# Antibody Fv design against an HNH endonuclease family protein from Corynebacterium

Target sequence: MRVVAGRPTVTGYKRERFDVWAGSADCNTRHKVLAAWFGGSVCSLDDDSLREIPDPYTGDPVGAHEVDIDHIYPLAAAWDFGAYTWDAERRRRFGNDIETNLVPTRSAVNRDKGDASPAEWLPEDTKACDYSHRYLAVAIKWDLPVSSADWKAMATACGIRARKGTK

Starting Fv (H: heavy, L: light, each numbered sequentially): VH: EVQLLESGGGLVQPGGSLRLSCAASGFTFNKYTMSWVRQAPGKGLEWVSAITSRSIKIYYADSVKGRFTISRDNSKNTLYLQMNSLRAEDTAVYYCARLRRHGSFTFDLWGRGTLVTVSS VL: QSVLTQPPSVSAAPGQKVTISCSGSSSNIGKADVSWYQQLPGTAPKLLIYDDNKRPSGIPDRFSGSKSGTSATLGITGLQTGDEADYYCGTKDSSVFAAVFGGGTKLTVL

Predicted structure:
Amino acid sequence: MRVVAGRPTVTGYKRERFDVWAGSADCNTRHKVLAAWFGGSVCSLDDDSLREIPDPYTGDPVGAHEVDIDHIYPLAAAWDFGAYTWDAERRRRFGNDIETNLVPTRSAVNRDKGDASPAEWLPEDTKACDYSHRYLAVAIKWDLPVSSADWKAMATACGIRARKGTK
Amino acid sequence: EVQLLESGGGLVQPGGSLRLSCAASGFTFNKYTMSWVRQAPGKGLEWVSAITSRSIKIYYADSVKGRFTISRDNSKNTLYLQMNSLRAEDTAVYYCARLRRHGSFTFDLWGRGTLVTVSS
Amino acid sequence: QSVLTQPPSVSAAPGQKVTISCSGSSSNIGKADVSWYQQLPGTAPKLLIYDDNKRPSGIPDRFSGSKSGTSATLGITGLQTGDEADYYCGTKDSSVFAAVFGGGTKLTVL
């Protein structure tokens, strides 16, 4: 995992450069994320939110009709930190990375986060360390850096400085 | 009853220091992001600082960064503002305020305020 | 100096309607929810409108909020003398990740 001094501003970012959401209007990445988290058949027409789940950012119950799909490591941040140099296929895979970079959260919470990195925004403090682990996992998987300020915020959230040598 | 009660205001000379306190009651203090908002006499509202429920993230307005320190003690349901290197323009009523939702900067509960006067 | 622009004053007779505007930018009102606060003379602010157009419990429906683009509007109908107060809009500014307020509007009920 690489740490850099700050987040640059790189022009030319558009959500479309990450091809989100990949797939058809009836069966795309959003549908697959909802099926994985809320249950039901992948891209089945009956998705009626059979259950609530604990929101990964707040811990509060949330239903499938109440969420947006968040990029843990935001698309705009990835662009600024190096994805502008990637080819289109790599950006497409990043933008649709169901396994590591996509979680559902209440629409208002997703809007509060926007494109903020951890230096600017973390979820509710009881979820901040889990979020930080997920953020770092995405950074490692995709060979993306974090800023020094992002690292400090995430380390504080997990108590890493208080536990020198933690694996 | 849900309330916030500020204390610690007073008269102080420029360059001096003052510590404000805000006692919370009637709600689960340790679940909320808390904030200070100030209002100079005859002027509008100005946001000062915010601190998340377990102090993981702290925000400051540029006008106070490096001079003011927000903190909280969840065991005492108390929010603090340490103000150093005070200036005449820091003269204001200081309100303790609660955010309705973490990250929204919507203030759904306010204290009655405490007056800080910075004057020679 | 306020990031959000409000008229400094408005006035109307009891029973009438007023609107108070709040003008911002794409980094604040254009991206974030708007709140409105009422400050009666000599008192602390009180949340009047949140999430652009929603009222907390206990706020009568003659108070309303709306947003279009980078502007927000507070509407007050059936004006009462007790509505005489200062009114502030507020939101988040994403460019500095900080709370910002309008300069306030003094409502006089004549």

Nothing here is measured in a lab: the structures are predicted, and each effect is judged from the computed interface.

## Around the target's Ala119 to Trp121

Step 1 is H:Lys57Tyr in CDR-H2, where the lysine hydrogen bonds to the backbone of target Ala119. Predicted affinity is much lower, so the parent sequence keeps lysine. The variant has no reliable placement on the target, which leaves no new contacts to read. A broad, rigid ring may fit poorly where a slender, flexible side chain sits.

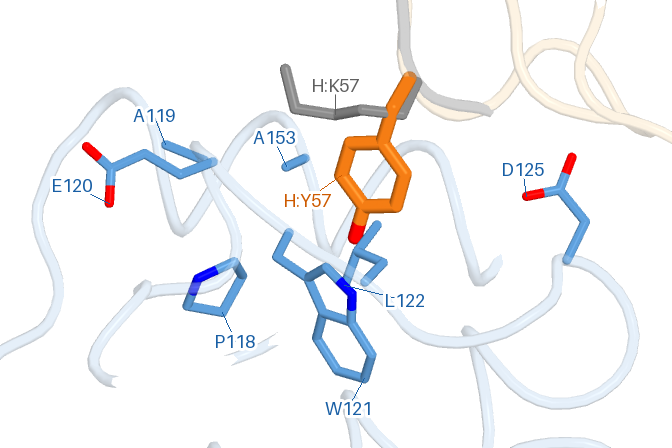
H:Lys57Tyr overlaid on the parent pose near target Ala119, Trp121 and Leu122, with the old side chain gray, the new one orange and target residues blue. Dashes in these pictures mark polar contacts in a single prediction; the text goes by what most predictions agree on, which may be fewer bonds.

Step 2 makes the replacement L:Phe97Trp in CDR-L3. The phenylalanine rests against target Glu120 and Trp121. Computed binding goes down sharply, and phenylalanine stays. No dependable complex emerges. Both residues are aromatic, so the likely trouble is the size or shape of the indole.

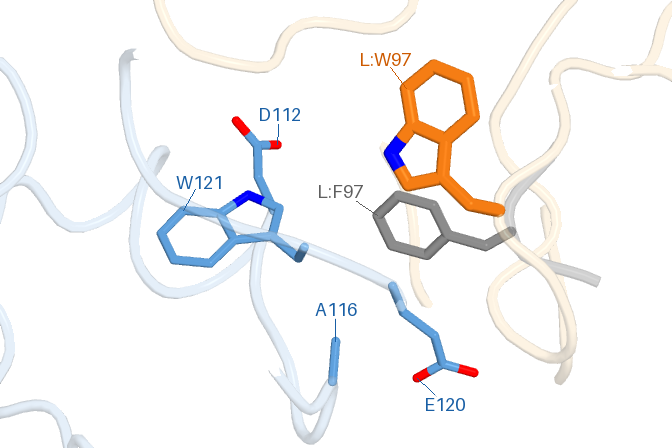
L:Phe97Trp overlaid on the parent pose beside target Glu120 and Trp121.

## CDR-H3, its neighboring loops and the target helix at Asp112

Step 3 combines H:His102Tyr/L:Asp33Ser. The CDR-H3 histidine hydrogen bonds to the backbone of target Leu122 and lies against Pro123, while the CDR-L1 aspartate forms a salt bridge with target Arg111. Predicted affinity is higher, and both replacements enter the parent sequence.

The Fv shifts on the target. H:Tyr102 now contacts Thr58 and Arg106 and hydrogen bonds to Asp60. L:Ser33 only grazes Arg111, but L:Asp51 takes over that salt bridge. H:Arg101 gives up its pairing with Asp112, escapes the like charge of Arg111, and pairs with Asp60 and Glu124 instead. Better charge matching plausibly explains the gain, though neither replacement can be credited alone.

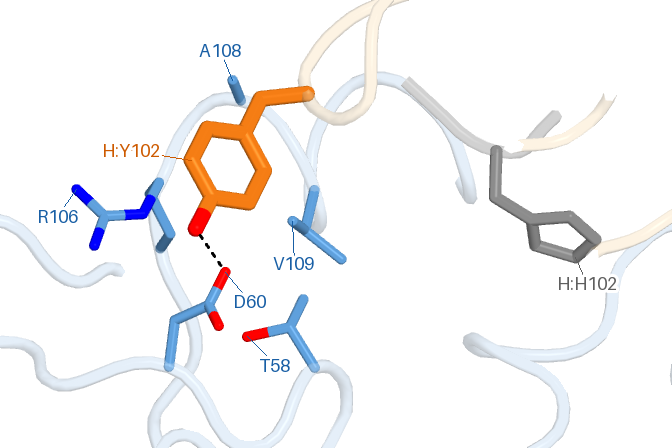
H:His102Tyr near target Thr58, Asp60 and Arg106, with the old binder overlaid on the new pose.

Step 4 tries H:Gly103Glu, at a CDR-H3 glycine that just brushes target Ala108 and Asp112. The replacement is predicted to be very harmful and is dropped. The complex cannot be placed with any certainty. Glutamate probably brings both bulk and a repelling negative charge close to Asp112.

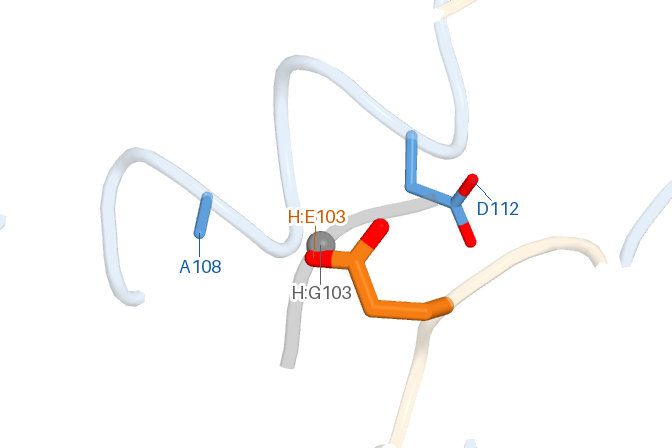
H:Gly103Glu overlaid on the parent pose next to target Ala108 and Asp112.

Step 5 pairs H:Lys57Leu/H:Gly103Ser. In the current pose the lysine lies against target Leu122, and the glycine still skims Ala108 and Asp112. Computed binding goes up, and the pair is carried forward.

H:Leu57 contacts both Trp121 and Leu122, a natural setting for an aliphatic side chain. H:Ser103 makes only slight contact with Asp112, but neighboring H:Ser104 gains a backbone hydrogen bond to it, while H:Ser55 loses one to Asp125. The two contributions cannot be separated. Read alongside steps 1 and 4, this suggests that both positions can change if the new side chain is modest in size.

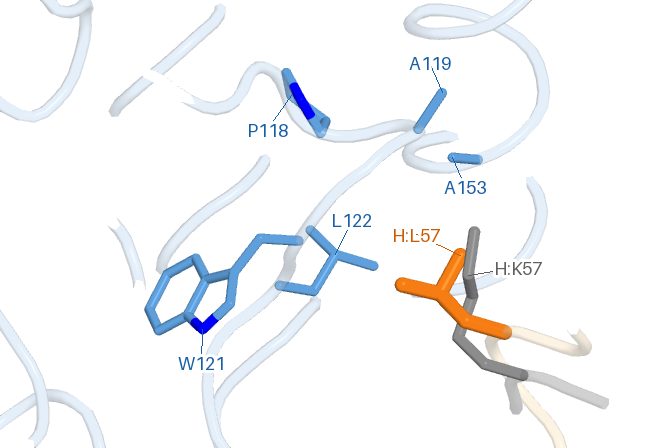
H:Lys57Leu among target Ala119, Trp121 and Leu122.

## The base of CDR-H3

Step 6 is H:Leu99Ala/H:Asp108Gly, at opposite ends of the loop. Neither original residue has a persistent contact with the target. The combination is computed to be favorable and becomes the parent sequence. The new residues make no lasting contact either, so the contacts do not explain the result. Smaller residues at the base might let the loop settle differently, but that is conjecture.

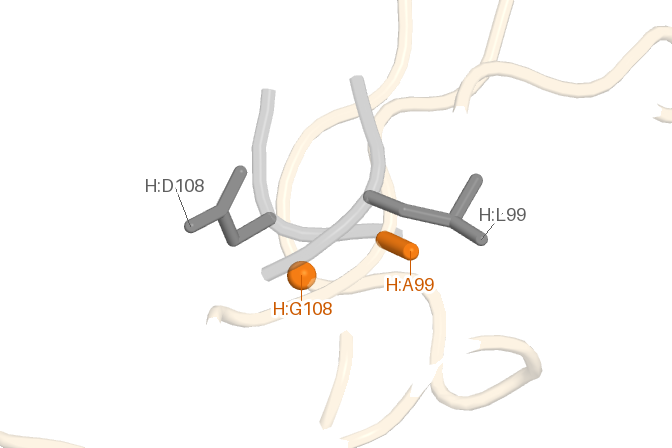
H:Leu99Ala/H:Asp108Gly, with no target residue near enough to be drawn.

## CDR-H2 and CDR-H3 along the target's Glu120 to Asp125 loop

Step 7 introduces H:Ser53Gln/H:Tyr59Val in CDR-H2. The serine has a backbone hydrogen bond with target Asp125. The tyrosine leans on target Glu120 and hydrogen bonds to its backbone. Predicted affinity is lower, and the parent sequence is unchanged.

H:Gln53 touches Asp125 without the hydrogen bond, and H:Val59 has no regular target contact. Across the interface, Arg111 switches from L:Asp51 to L:Asp52 and comes near the like charge of L:Lys67. Valine lacks tyrosine's reach and hydroxyl, so the lost Glu120 contact is a reasonable suspect, but either replacement could be responsible.

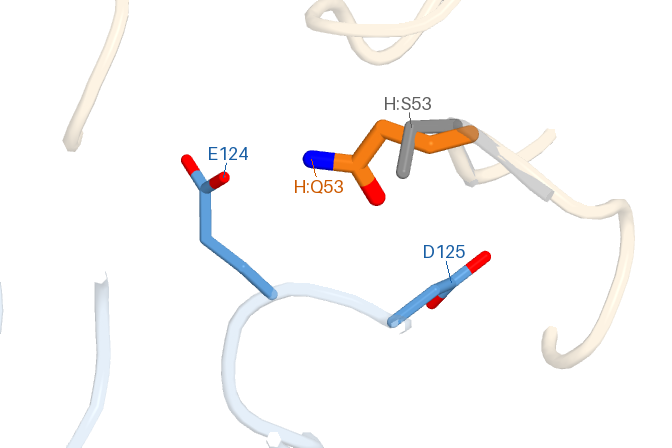
H:Ser53Gln beside target Glu124 and Asp125.

Step 8 tests H:Tyr102Gln/H:Ser104Thr. By now the tyrosine covers target Thr58, Arg106, Ala108 and Val109 and hydrogen bonds to Asp60. The serine bonds to Asp112 through both backbone and side chain. This pair is predicted to be harmful and is set aside.

H:Thr104 preserves the serine's bonds, whereas H:Gln102 retains only Thr58 and Val109. Elsewhere, L:Phe97 picks up Ala116 and H:Ile56 loses its packing against Asp125. The contacts point toward position 102, where glutamine is polar but offers no broad ring face, although this step does not isolate it.

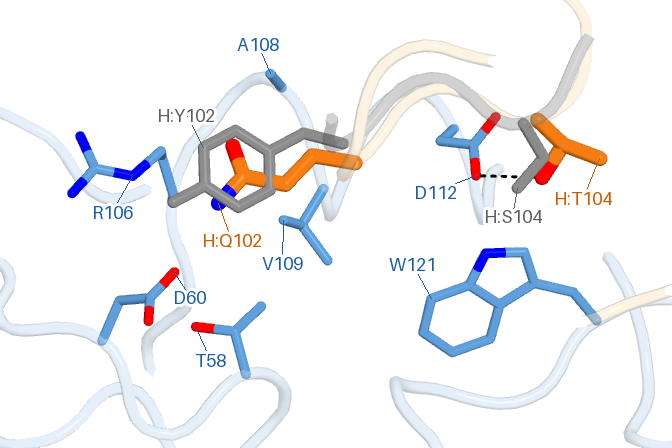
H:Tyr102Gln/H:Ser104Thr with target Thr58, Asp60, Arg106, Val109 and Asp112.

Step 9 is the single replacement H:Ser55Leu, at a CDR-H2 serine in only faint contact with target Asp125. Computed binding goes down, so serine is retained. The leucine finds no stable partner. H:Arg54 gains a hydrogen bond to the Asp125 backbone, but H:Ile56 trades its packing on Asp125 for Leu122. A larger hydrophobic residue seems to disturb this turn without burying itself usefully.

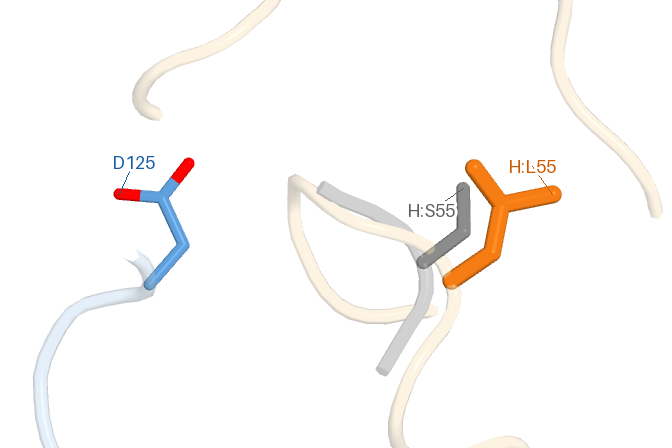
H:Ser55Leu next to target Asp125.

Step 10 applies H:Thr52Ser/H:Tyr102Pro. The CDR-H2 threonine hydrogen bonds to target Asp125, and the tyrosine holds Asp60 and the surface from Thr58 to Val109 described in step 8. Predicted affinity is far lower, and neither replacement is kept. No trustworthy binding geometry results. Serine preserves a hydroxyl, while proline removes the aromatic ring and constrains the backbone. Proline is therefore the likelier cause, though serine is not cleared.

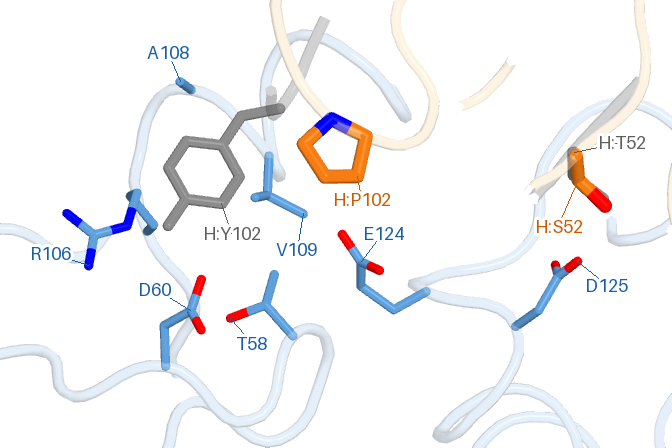
H:Thr52Ser/H:Tyr102Pro overlaid on the parent pose near target Asp60, Arg106 and Asp125.

Step 11 makes H:Ser104Lys in CDR-H3, where the serine has backbone and side-chain hydrogen bonds to target Asp112. The replacement is predicted to be helpful and joins the parent sequence.

H:Lys104 keeps the backbone bond to Asp112, and its longer side chain reaches the backbone of Leu122. L:Lys92 gains a salt bridge with Glu120, and L:Phe97 picks up Ala119 as H:Leu57 lets go of it. The likely benefit is that one residue now ties the target's helix to its adjacent loop. Positive charge may also suit this acidic neighborhood, although the lysine itself forms no salt bridge.

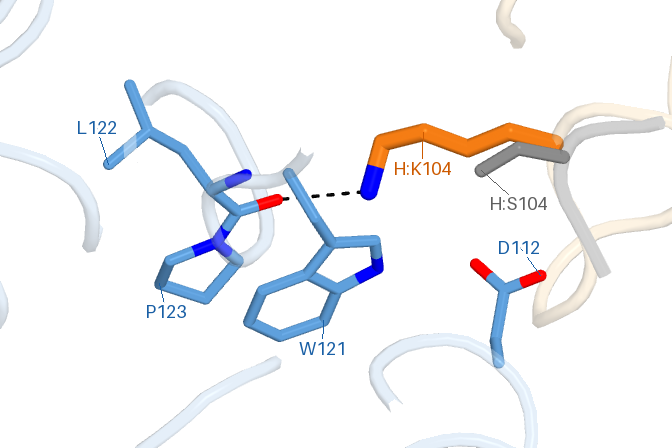
H:Ser104Lys with target Asp112, Trp121, Leu122 and Pro123.

## Charged and polar contacts at Asp60, Arg111 and Asp125

Step 12 combines H:Arg101Tyr/H:Tyr102Phe. The arginine forms salt bridges with target Asp60 and Glu124. The tyrosine, besides its packing, now hydrogen bonds to both Asp60 and Arg106. The pair is computed to be strongly unfavorable and is discarded. Its position on the target is uncertain. Removing the charge and the hydroxyl together probably strips Asp60 of both partners, so this does not tell us how phenylalanine would fare alone.

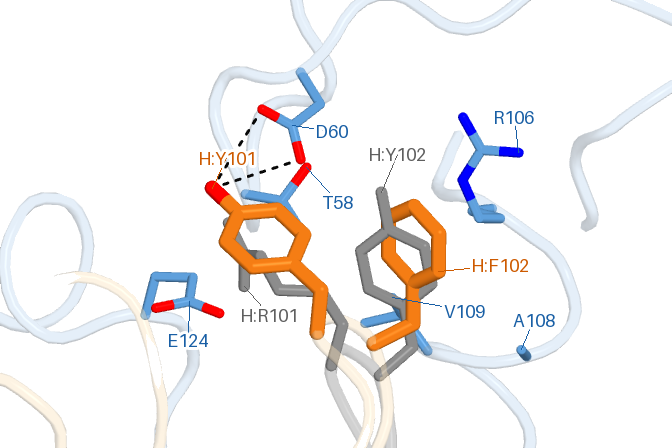
H:Arg101Tyr/H:Tyr102Phe near target Asp60, Arg106 and Glu124.

Step 13 is H:Ile56Gln/L:Asp51Ser. The CDR-H2 isoleucine sits against target Asp125 and Ala157 and has a backbone hydrogen bond with Asp125. The CDR-L2 aspartate pairs with target Arg111. Predicted affinity is lower, so the parent sequence stands.

H:Gln56 brushes several residues without settling against any, and L:Ser51 has no consistent target contact. H:Arg54 gains a salt bridge with Asp125, but H:Thr52, H:Ser53 and H:Arg54 lose hydrogen bonds to it. Apparently one new ion pair cannot offset a loosened CDR-H2 and the missing Arg111 bridge. How the loss divides between the replacements is unknown.

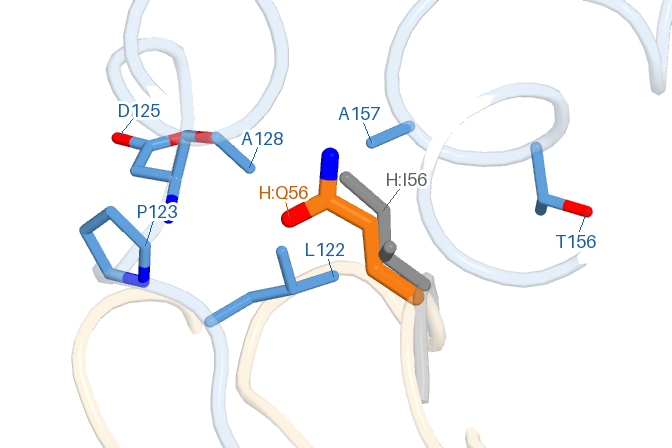
H:Ile56Gln among target Leu122, Asp125, Thr156 and Ala157.

Step 14 tries H:Tyr102Val/H:Ser103Pro. The tyrosine supplies its packing and its bonds to target Asp60 and Arg106, while the serine only skims Asp112. Computed binding goes down steeply, and the pair is not adopted. No convincing complex is predicted. Valine cannot reproduce the ring or the hydroxyl, and proline may distort the backbone just ahead of H:Lys104. Either could be enough.

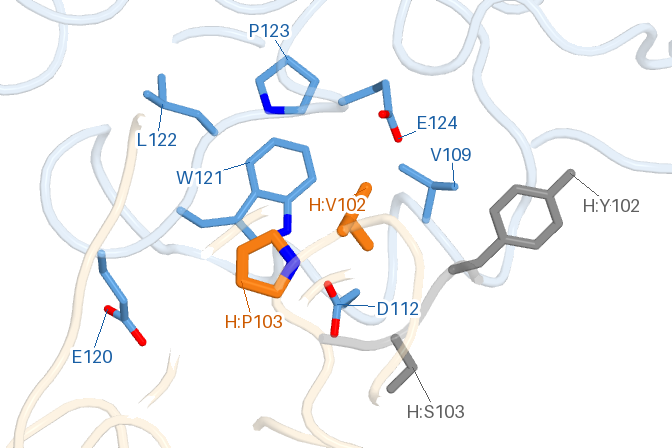
H:Tyr102Val/H:Ser103Pro overlaid on the parent pose near target Val109, Asp112 and Trp121.

## What this target wants from a binder

The best design is the parent sequence from step 11, carrying H:Lys57Leu/H:Leu99Ala/H:His102Tyr/H:Gly103Ser/H:Ser104Lys/H:Asp108Gly/L:Asp33Ser. Its predicted affinity is much higher than that of the starting Fv, and its interface is modelled with confidence.

Final sequences: VH: EVQLLESGGGLVQPGGSLRLSCAASGFTFNKYTMSWVRQAPGKGLEWVSAITSRSILIYYADSVKGRFTISRDNSKNTLYLQMNSLRAEDTAVYYCARARRYSKFTFGLWGRGTLVTVSS VL: QSVLTQPPSVSAAPGQKVTISCSGSSSNIGKASVSWYQQLPGTAPKLLIYDDNKRPSGIPDRFSGSKSGTSATLGITGLQTGDEADYYCGTKDSSVFAAVFGGGTKLTVL

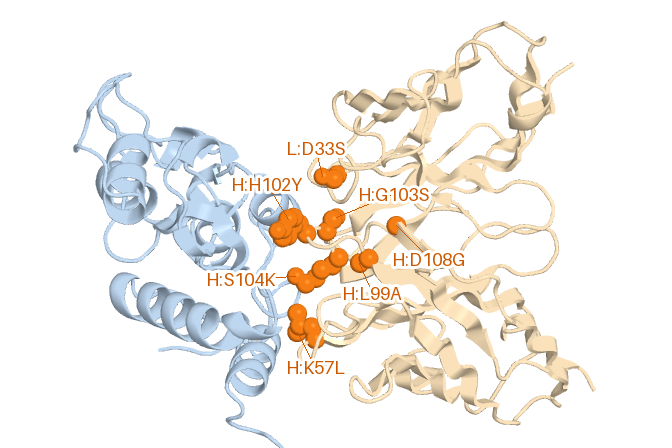
The whole final complex, with the target pale blue, the binder pale orange and side chains that differ from the start as orange spheres.

In CDR-H3, the predictions favor a positive charge at H:101 between target Asp60 and Glu124, and a tyrosine at H:102 that packs broadly while bonding to Asp60 and Arg106. Every variant lacking that tyrosine after its introduction fares worse, though each carries a second replacement. They also favor a small neutral residue at H:103 and a long hydrogen bond donor, lysine, at H:104. Small residues at H:99 and H:108 are favored as a pair, for reasons that remain unclear.

In CDR-H2, the favored arrangement wraps target Asp125 in hydrogen bonds from H:Thr52 through H:Ile56, many of them involving backbone. Small polar residues suit H:53 and H:55, aliphatic ones suit H:56 and H:57, and H:Tyr59 reaches Glu120. The light chain supplies complementary charges, with L:Asp51 facing Arg111, L:Lys31 facing Asp115 and L:Lys92 facing Glu120, while L:Phe97 rests on Ala119 and Glu120.

The single replacements argue against tyrosine at H:57, tryptophan at L:97, leucine at H:55 and glutamate at H:103. The paired ones suggest also avoiding proline at H:102 or H:103, and anything that leaves Asp60, Arg111 or Asp125 short of partners.